The binder, a 117-residue nanobody, covers a patch of β-strands and neighbouring loops on UPF0125 protein I596_2553 from Rhodanobacteraceae, a surface that mixes exposed hydrophobic side chains with charged ones. All structures and binding outcomes described here come from computation, and none has been measured.

Target sequence: MAEPSIRVEIAYADAAHQFLAEHRFAAGTTLAQALEASEVDRICRITWRTLAVGVWSRQAAPDTVLADGDRIEIYRPLKADPKDARRRRAAKGKPPRQP

Starting nanobody: QVQLVESGGGLVQAGDSLRLSCAASGRTSGIELMGWFRQAPGKERERVASIRLSGNKTDYADSVKGRFTISRDNAKRTLYLQMNTLKPEDTAVYYCAAGTLFRLEYWGQGTQVTVSS

Backbone model:
Amino acid sequence: MAEPSIRVEIAYADAAHQFLAEHRFAAGTTLAQALEASEVDRICRITWRTLAVGVWSRQAAPDTVLADGDRIEIYRPLKADPKDARRRRAAKGKPPRQP
Amino acid sequence: QVQLVESGGGLVQAGDSLRLSCAASGRTSGIELMGWFRQAPGKERERVASIRLSGNKTDYADSVKGRFTISRDNAKRTLYLQMNTLKPEDTAVYYCAAGTLFRLEYWGQGTQVTVSS
Repeated sequence: MAEPSIRVEIAYADAAHQFLAEHRFAAGTTLAQALEASEVDRICRITWRTLAVGVWSRQAAPDTVLADGDRIEIYRPLKADPKDARRRRAAKGKPPRQP
Repeated sequence: QVQLVESGGGLVQAGDSLRLSCAASGRTSGIELMGWFRQAPGKERERVASIRLSGNKTDYADSVKGRFTISRDNAKRTLYLQMNTLKPEDTAVYYCAAGTLFRLEYWGQGTQVTVSS
């Protein structure tokens, strides 16, 4: 018999991209494996390994084993160059923040 | 700013039912996703149920399917969790959470549910 599959949703948003996609993976799949398979880095032009990531808003390591119904959240960059952040706030206005 | 306050927890016997409530206040117009989460002693917090407000699409952890029902009342800005056929393994602090489809930013203080055998 094939291994049971799990449903995993991957969520990322920034000013240019909104990525929300559900995938099915084999039981035992890790967070890193799911994110690599999703191609979120290519689609959203990010490097997820440099960003904070969580599962249902709990911070999670790349080797976290996923469960059915898990939702991986990739959080847009926490911090910008202070000069750059000031210009963005003047033009668009959202400071970087962590949950 | 959104504030979430849970209520309805308590001590019950196995097989009993409880209904949890989560009252939301503040600027709730941007909320797209809500859910119930629980944390038992010595365990990591886990999702119990979630609801997407557009379309009222629900999803449940396997351990509670058929026993628990998530719902909401938009007029009262209240999220509910109906918990039927409670088991000792359902014992936990239950948290309400809310946010966008991309981040659950707001969390309640939690309400204790204890199920004795």

Residues are numbered sequentially along each chain, without an antibody scheme. Initially, the nanobody's framework meets the target's Trp56–Arg58 loop, and its CDR2 loop forms salt bridges with the target's Arg7 and Glu9. CDR3 lies across the strands, reaching the target's Leu20, Arg71 and Tyr75. Each variant is made from, and compared with, the working design, which is the best obtained up to that point.

## Variant 1: L33V and R103H

With L33V in CDR1 and R103H in CDR3, the modelled interaction gets much weaker. Leu33 only grazes the target's Trp56 and Arg71, while Arg103 rests against its Tyr75 and Pro99. Both replacements shorten the side chain, but the variant has no reliable pose, so the loss cannot be traced to a particular contact.

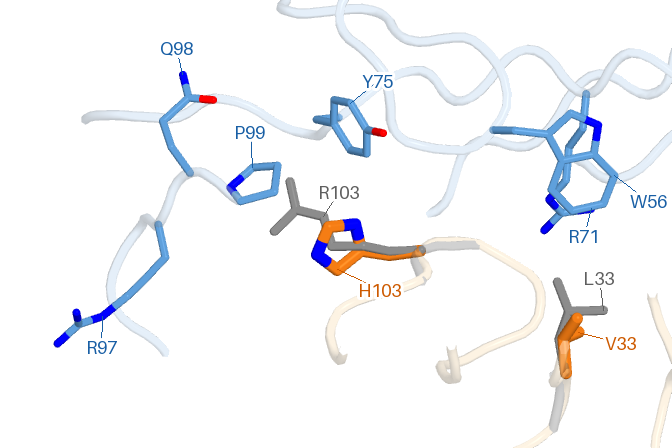
L33V and R103H laid onto the earlier pose near the target's Trp56, Arg71 and Tyr75, with old side chains gray, new ones orange and target residues blue. The close-ups each come from a single predicted structure, whose polar contacts are dashed; the discussion ignores those that don't recur across predictions.

## Variant 2: T100E and F102T

Combining T100E and F102T in CDR3 gives a far poorer predicted binder, again without a dependable pose. Thr100 is marginal to the interface, whereas Phe102 sits against the target's Ala11, Tyr12, Ala13 and Gln18. Removing that ring is the likelier cause, although the new glutamate may contribute.

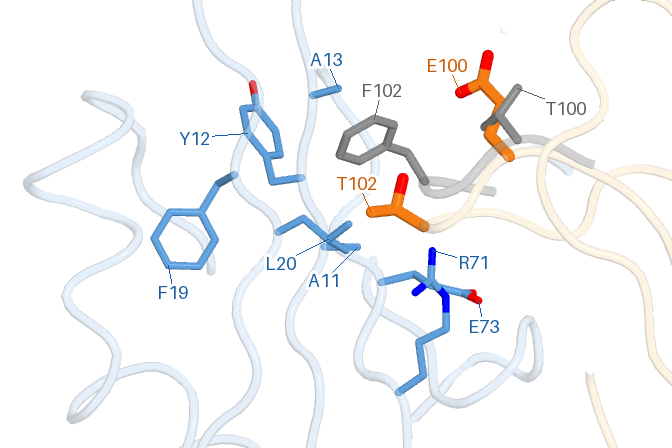
T100E and F102T laid onto the earlier pose, with the target's Ala11, Tyr12, Ala13 and Arg71.

## Variant 3: R52S and L101P

R52S in CDR2 and L101P in CDR3 leave the modelled interaction much weaker and the pose uncertain. Serine cannot reproduce Arg52's salt bridge to the target's Glu9. Proline restricts the backbone where Leu101 touches the target's Leu20 and hydrogen-bonds to its Arg71. Either mutation could be responsible.

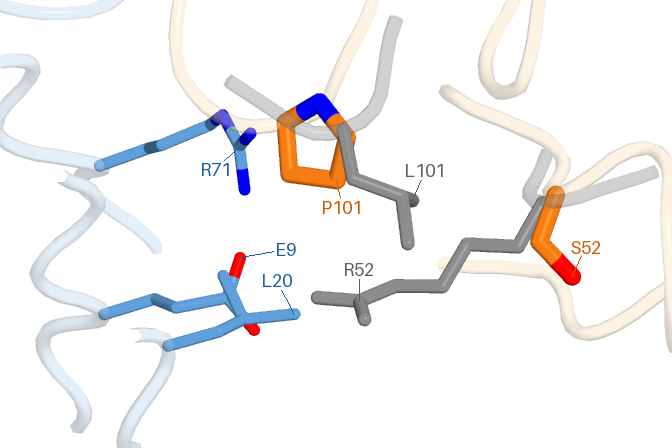
R52S and L101P laid onto the earlier pose, with the target's Glu9, Leu20 and Arg71.

## Variant 4: D59N and R103Y

D59N in CDR2 and R103Y in CDR3 produce a better predicted binder, which becomes the working design. Position 59 trades a salt bridge with the target's Arg7 for a hydrogen bond to its Gly69 backbone. Tyr103 keeps the contact with the target's Tyr75 and meets Lys92 and Pro95 instead of Pro99.

The nanobody's Arg47 also leaves the like-charged Arg7 and bonds to the target backbone at Asp68 and Gly69, while its Lys65 pairs with Asp68. The gain cannot be assigned to one mutation.

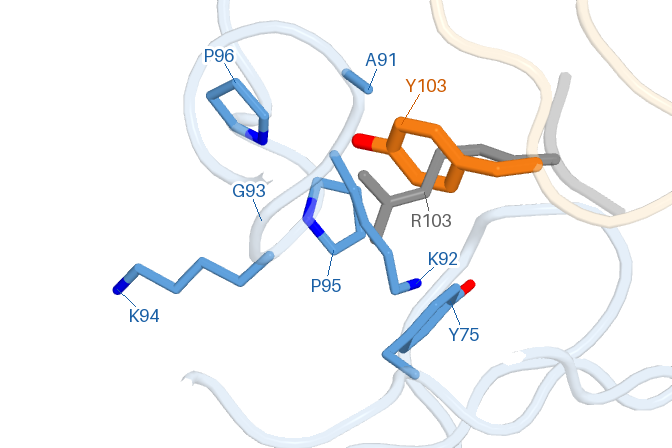
R103Y, with the target's Tyr75, Lys92 and Pro95.

## Variant 5: Y103F

Y103F alone leaves the modelled interaction about as strong, and tyrosine is retained. Phenylalanine loses the contacts with the target's Tyr75, Lys92 and Pro95 and merely brushes Arg71. Those contacts, and the hydroxyl, apparently contribute little in this pose.

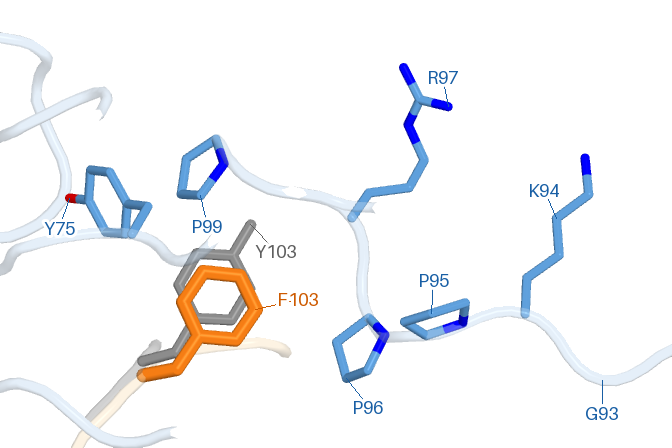
Y103F, with the target's Tyr75, Gly93, Lys94 and Pro95.

## Variant 6: N59F

After N59F, the modelled interaction gets weaker. The ring lies against the target's Arg7 and Gly69 but cannot make asparagine's hydrogen bond. The pose shifts, and the nanobody's Glu44 and Arg45 lose contacts with the target's Ser57 and Arg58, although new backbone bonds form nearby. The added bulk probably unsettles the framework's fit.

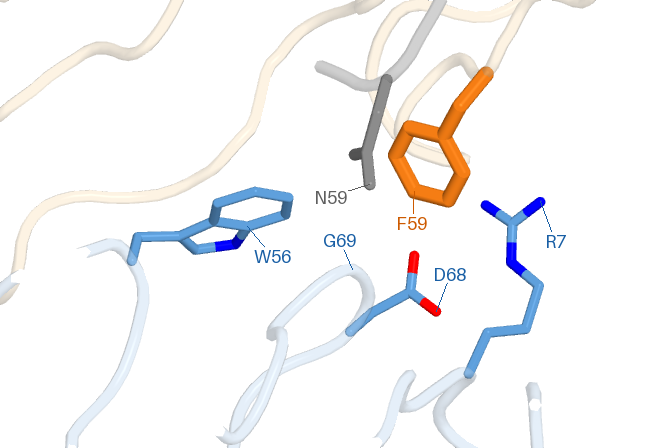
N59F, with the target's Arg7, Trp56, Asp68 and Gly69.

## Variant 7: R52K

The R52K variant is a better predicted binder and takes over as the working design. Lysine keeps arginine's salt bridge to the target's Glu9, so the contacts do not explain the gain. Its smaller charged group may simply fit more comfortably.

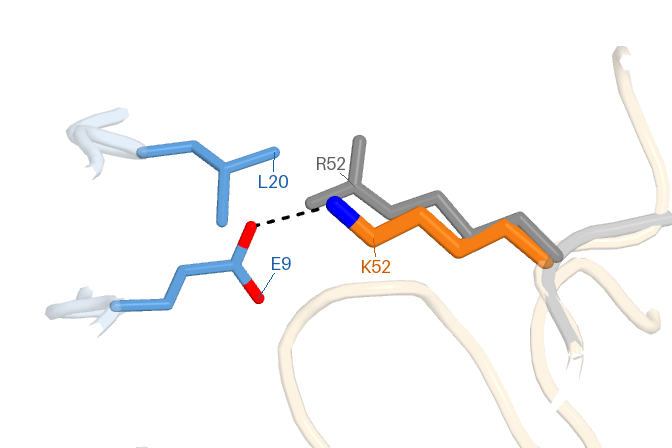
R52K, with the target's Glu9 and Leu20.

## Variant 8: L101P and Y103N

Pairing L101P with Y103N makes the modelled interaction much weaker. Proline preserves the backbone bond to the target's Arg71 but loses Leu20. Asn103 scarcely reaches the target's Tyr75, which tyrosine contacts along with Gln98. The pose moves and the nanobody's Arg47 releases the target's Asp68 and Gly69. Reduced nonpolar contact at either position could underlie the decline.

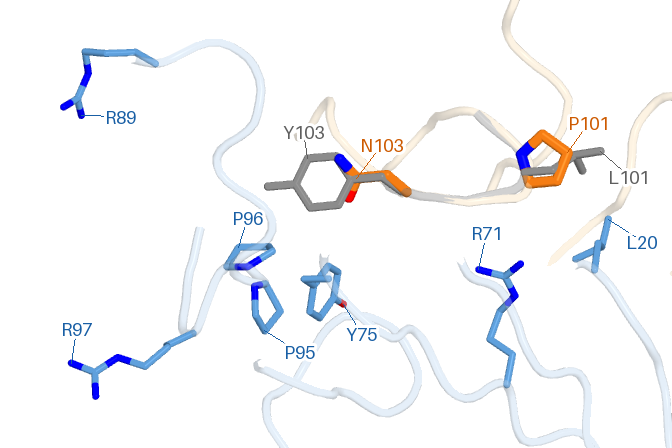
L101P and Y103N, with the target's Leu20, Arg71 and Tyr75.

## Variant 9: L33M and L104I

L33M in CDR1 with L104I in CDR3 yields a far poorer predicted binder. Met33 now lies against the target's Trp56, but Ile104 largely gives up leucine's contact with that ring. In the shifted pose, the nanobody's Trp107 leaves the target's Ser57, and new contacts by Phe102 and Tyr103 do not compensate. Side-chain shape seems to matter around Trp56, although the two mutations are not separated.

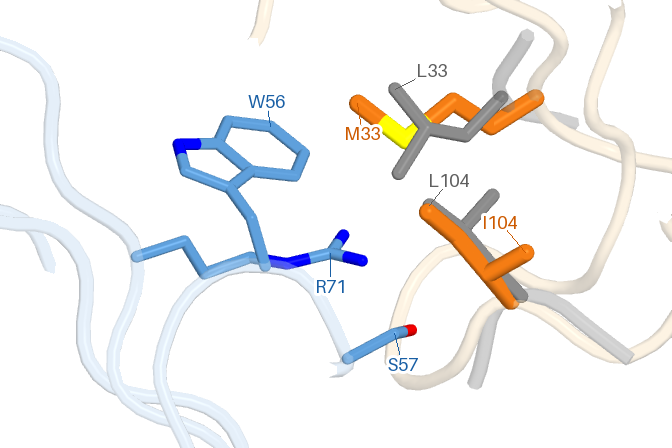
L33M and L104I, with the target's Trp56, Ser57 and Arg71.

## Variant 10: L101Q

With L101Q as the only mutation, the modelled interaction gets much weaker. Glutamine still touches the target's Leu20 and keeps the backbone bond to Arg71, but a polar amide is probably a poor partner for a leucine. The nanobody's Arg47 also loses its hold on the target's Asp68 and Gly69.

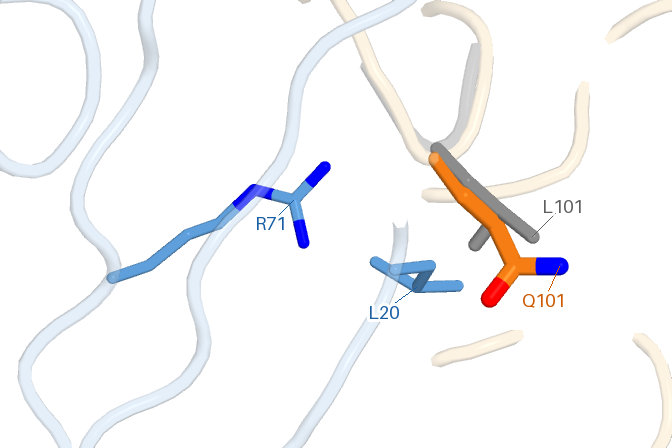
L101Q, with the target's Leu20 and Arg71.

## Variant 11: G55E and E105D

G55E in CDR2 and E105D in CDR3 make the modelled interaction stronger, and both enter the working design. Position 55 has no lasting target contact before or after. Glu105 has none either, but Asp105 forms salt bridges with the target's helical Lys83 and Arg87.

The pose shifts as well. The nanobody's Phe102 gains a backbone bond to the target's Arg71, and Tyr103 gains a bond to the Ala13 backbone and contact with Glu73, while the Arg47–Gly69 bond and Phe102–Ala11 contact are lost. The contacts point to Asp105, but an indirect effect of Glu55 remains possible.

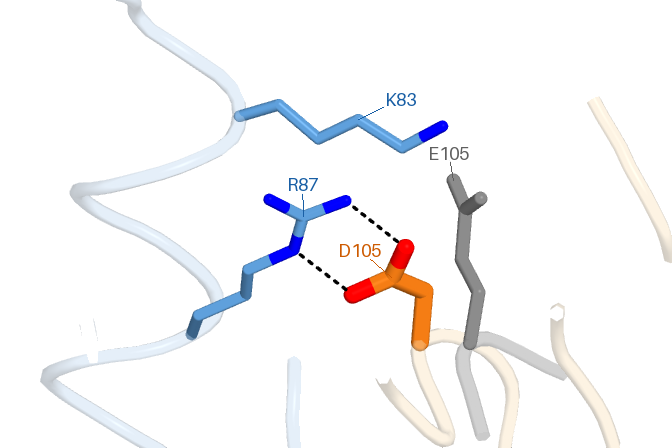
E105D, with the target's Lys83 and Arg87.

## Variant 12: F102W and Y103S

The variant carrying F102W and Y103S is a much poorer predicted binder. Trp102 keeps most of phenylalanine's contacts, exchanging the target's Leu20 for Ala11. Serine loses everything Tyr103 now provides: hydrogen bonds to the target backbone at Ala13 and Ile74, and contact with Glu73, Tyr75 and Arg87. Its hydroxyl is presumably held too close to the main chain to substitute.

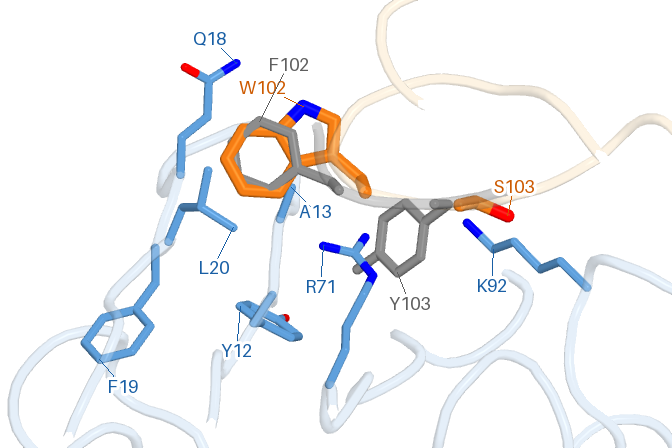
F102W and Y103S, with the target's Tyr12, Ala13, Gln18 and Leu20.

## Variant 13: S50P and Y103F

When S50P accompanies Y103F, the modelled interaction gets weaker. Proline, like serine, touches the target's Trp56. Phe103 retains the target's Tyr75 and Arg87 but loses Glu73 and both hydrogen bonds, and the nanobody's Leu33 leaves Arg71. The hydroxyl, dispensable earlier, may matter now that it has partners, though proline could also strain CDR2.

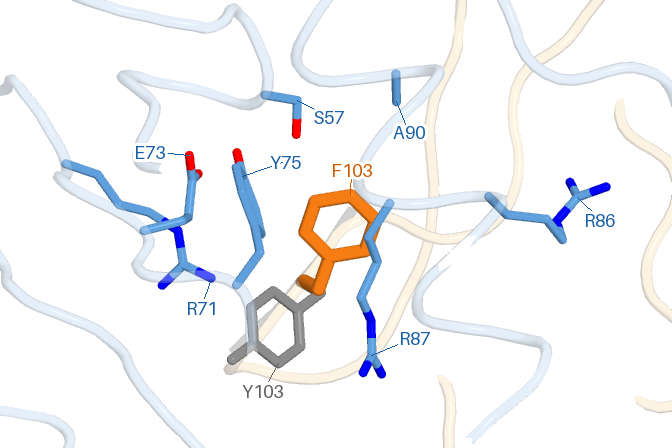
Y103F, with the target's Glu73, Tyr75 and Arg87.

## Variant 14: Y103G

Y103G gives a far poorer predicted binder. All of tyrosine's contacts disappear, leaving only a glancing one with the target's Arg71. The pose changes and the neighbouring Phe102 loses its backbone bond to Arg71, suggesting that Tyr103 also holds CDR3 in place.

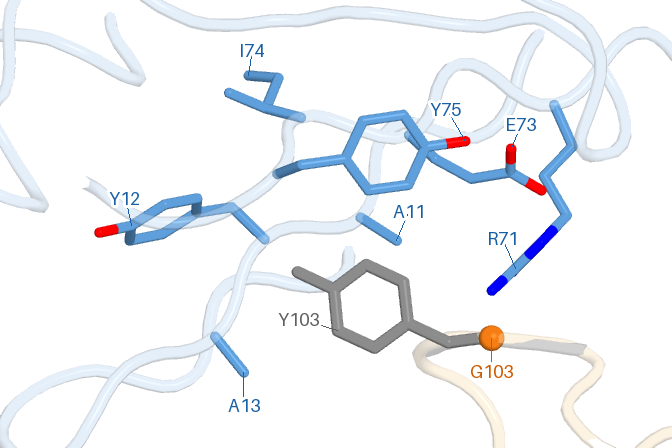
Y103G, with the target's Ala13, Glu73, Ile74 and Tyr75.

## Variant 15: N59S

N59S makes no appreciable difference to predicted binding, so asparagine stays. Serine loses the hydrogen bond to the target's Gly69, and the nanobody's Arg47 loses its bond to Asp68. These bonds therefore seem inessential, which supports bulk as the problem with phenylalanine here.

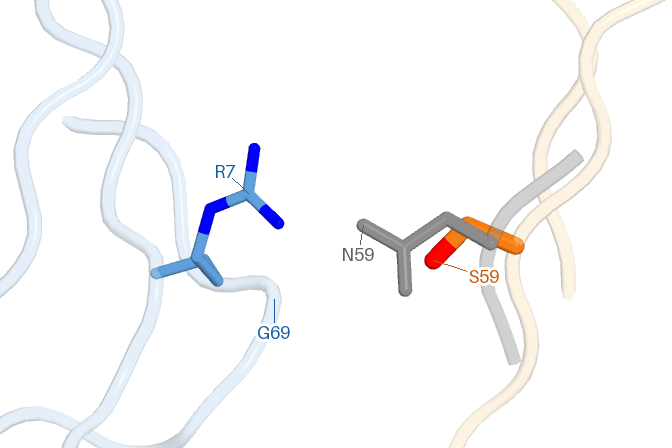
N59S, with the target's Arg7 and Gly69.

## Variant 16: F102W and Y103W

With both F102W and Y103W, the modelled interaction becomes much weaker. Trp102 gains a hydrogen bond to the target's Phe19 backbone but loses Tyr12 and Leu20. Trp103 covers the target's Ala13 and Glu73 to Tyr75, yet lacks tyrosine's hydrogen bonds and its Arg87 contact. Larger rings apparently cannot replace the original fit, though their separate costs are unknown.

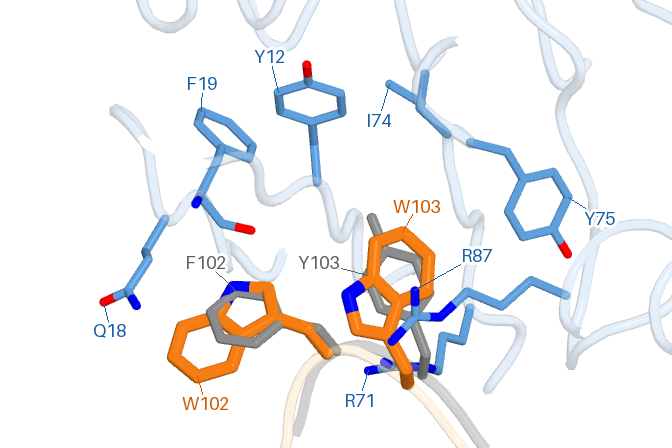
F102W and Y103W, with the target's Tyr12, Phe19, Ile74 and Tyr75.

## Variant 17: Y103H

Y103H results in a poorer predicted binder. Histidine keeps only the contact with the target's Tyr75, probably because it is too short to reach the backbone groups that tyrosine bonds to. The loss is smaller than with glycine, consistent with a ring retaining some value.

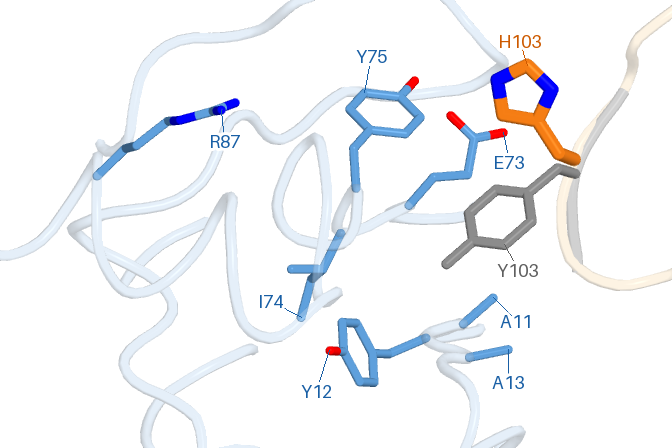
Y103H, with the target's Ala13, Ile74, Tyr75 and Arg87.

## The final design and what the target favors

The best design overall is variant 11, carrying R52K, G55E, D59N, R103Y and E105D. It is a far better predicted binder than the starting nanobody, and its interface is modelled with confidence.

Final nanobody: QVQLVESGGGLVQAGDSLRLSCAASGRTSGIELMGWFRQAPGKERERVASIKLSENKTNYADSVKGRFTISRDNAKRTLYLQMNTLKPEDTAVYYCAAGTLFYLDYWGQGTQVTVSS

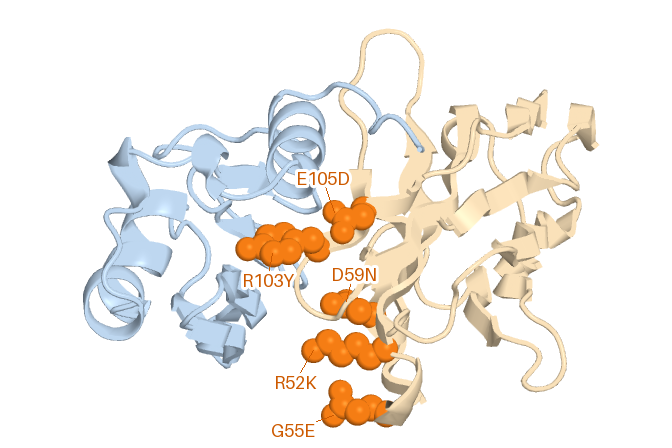
The final complex, with the target pale blue, the binder pale orange and side chains that differ from the start as orange spheres.

The predictions favor an interface centred on CDR3. Position 101 suits leucine against the target's Leu20, and position 102 suits phenylalanine against Tyr12, Ala13 and Gln18. Position 103 favors tyrosine, whose ring meets the target's Tyr75 while its hydroxyl reaches the backbone. Leu104 joins the framework's Phe37 and Arg47 around the target's Trp56, and aspartate at 105 complements the target's Lys83 and Arg87. The preferences at 102, 104 and 105 rest on paired mutations and are less certain.

In CDR2, the predictions favor lysine at 52, opposite the target's Glu9, and a small polar residue at 59. They disfavor glutamine at 101, a bulky ring at 59, and glycine or histidine at 103. Proline at 50 or 101 and tryptophan at 102 appear only in poorer predicted binders, always alongside another mutation, and so warrant caution.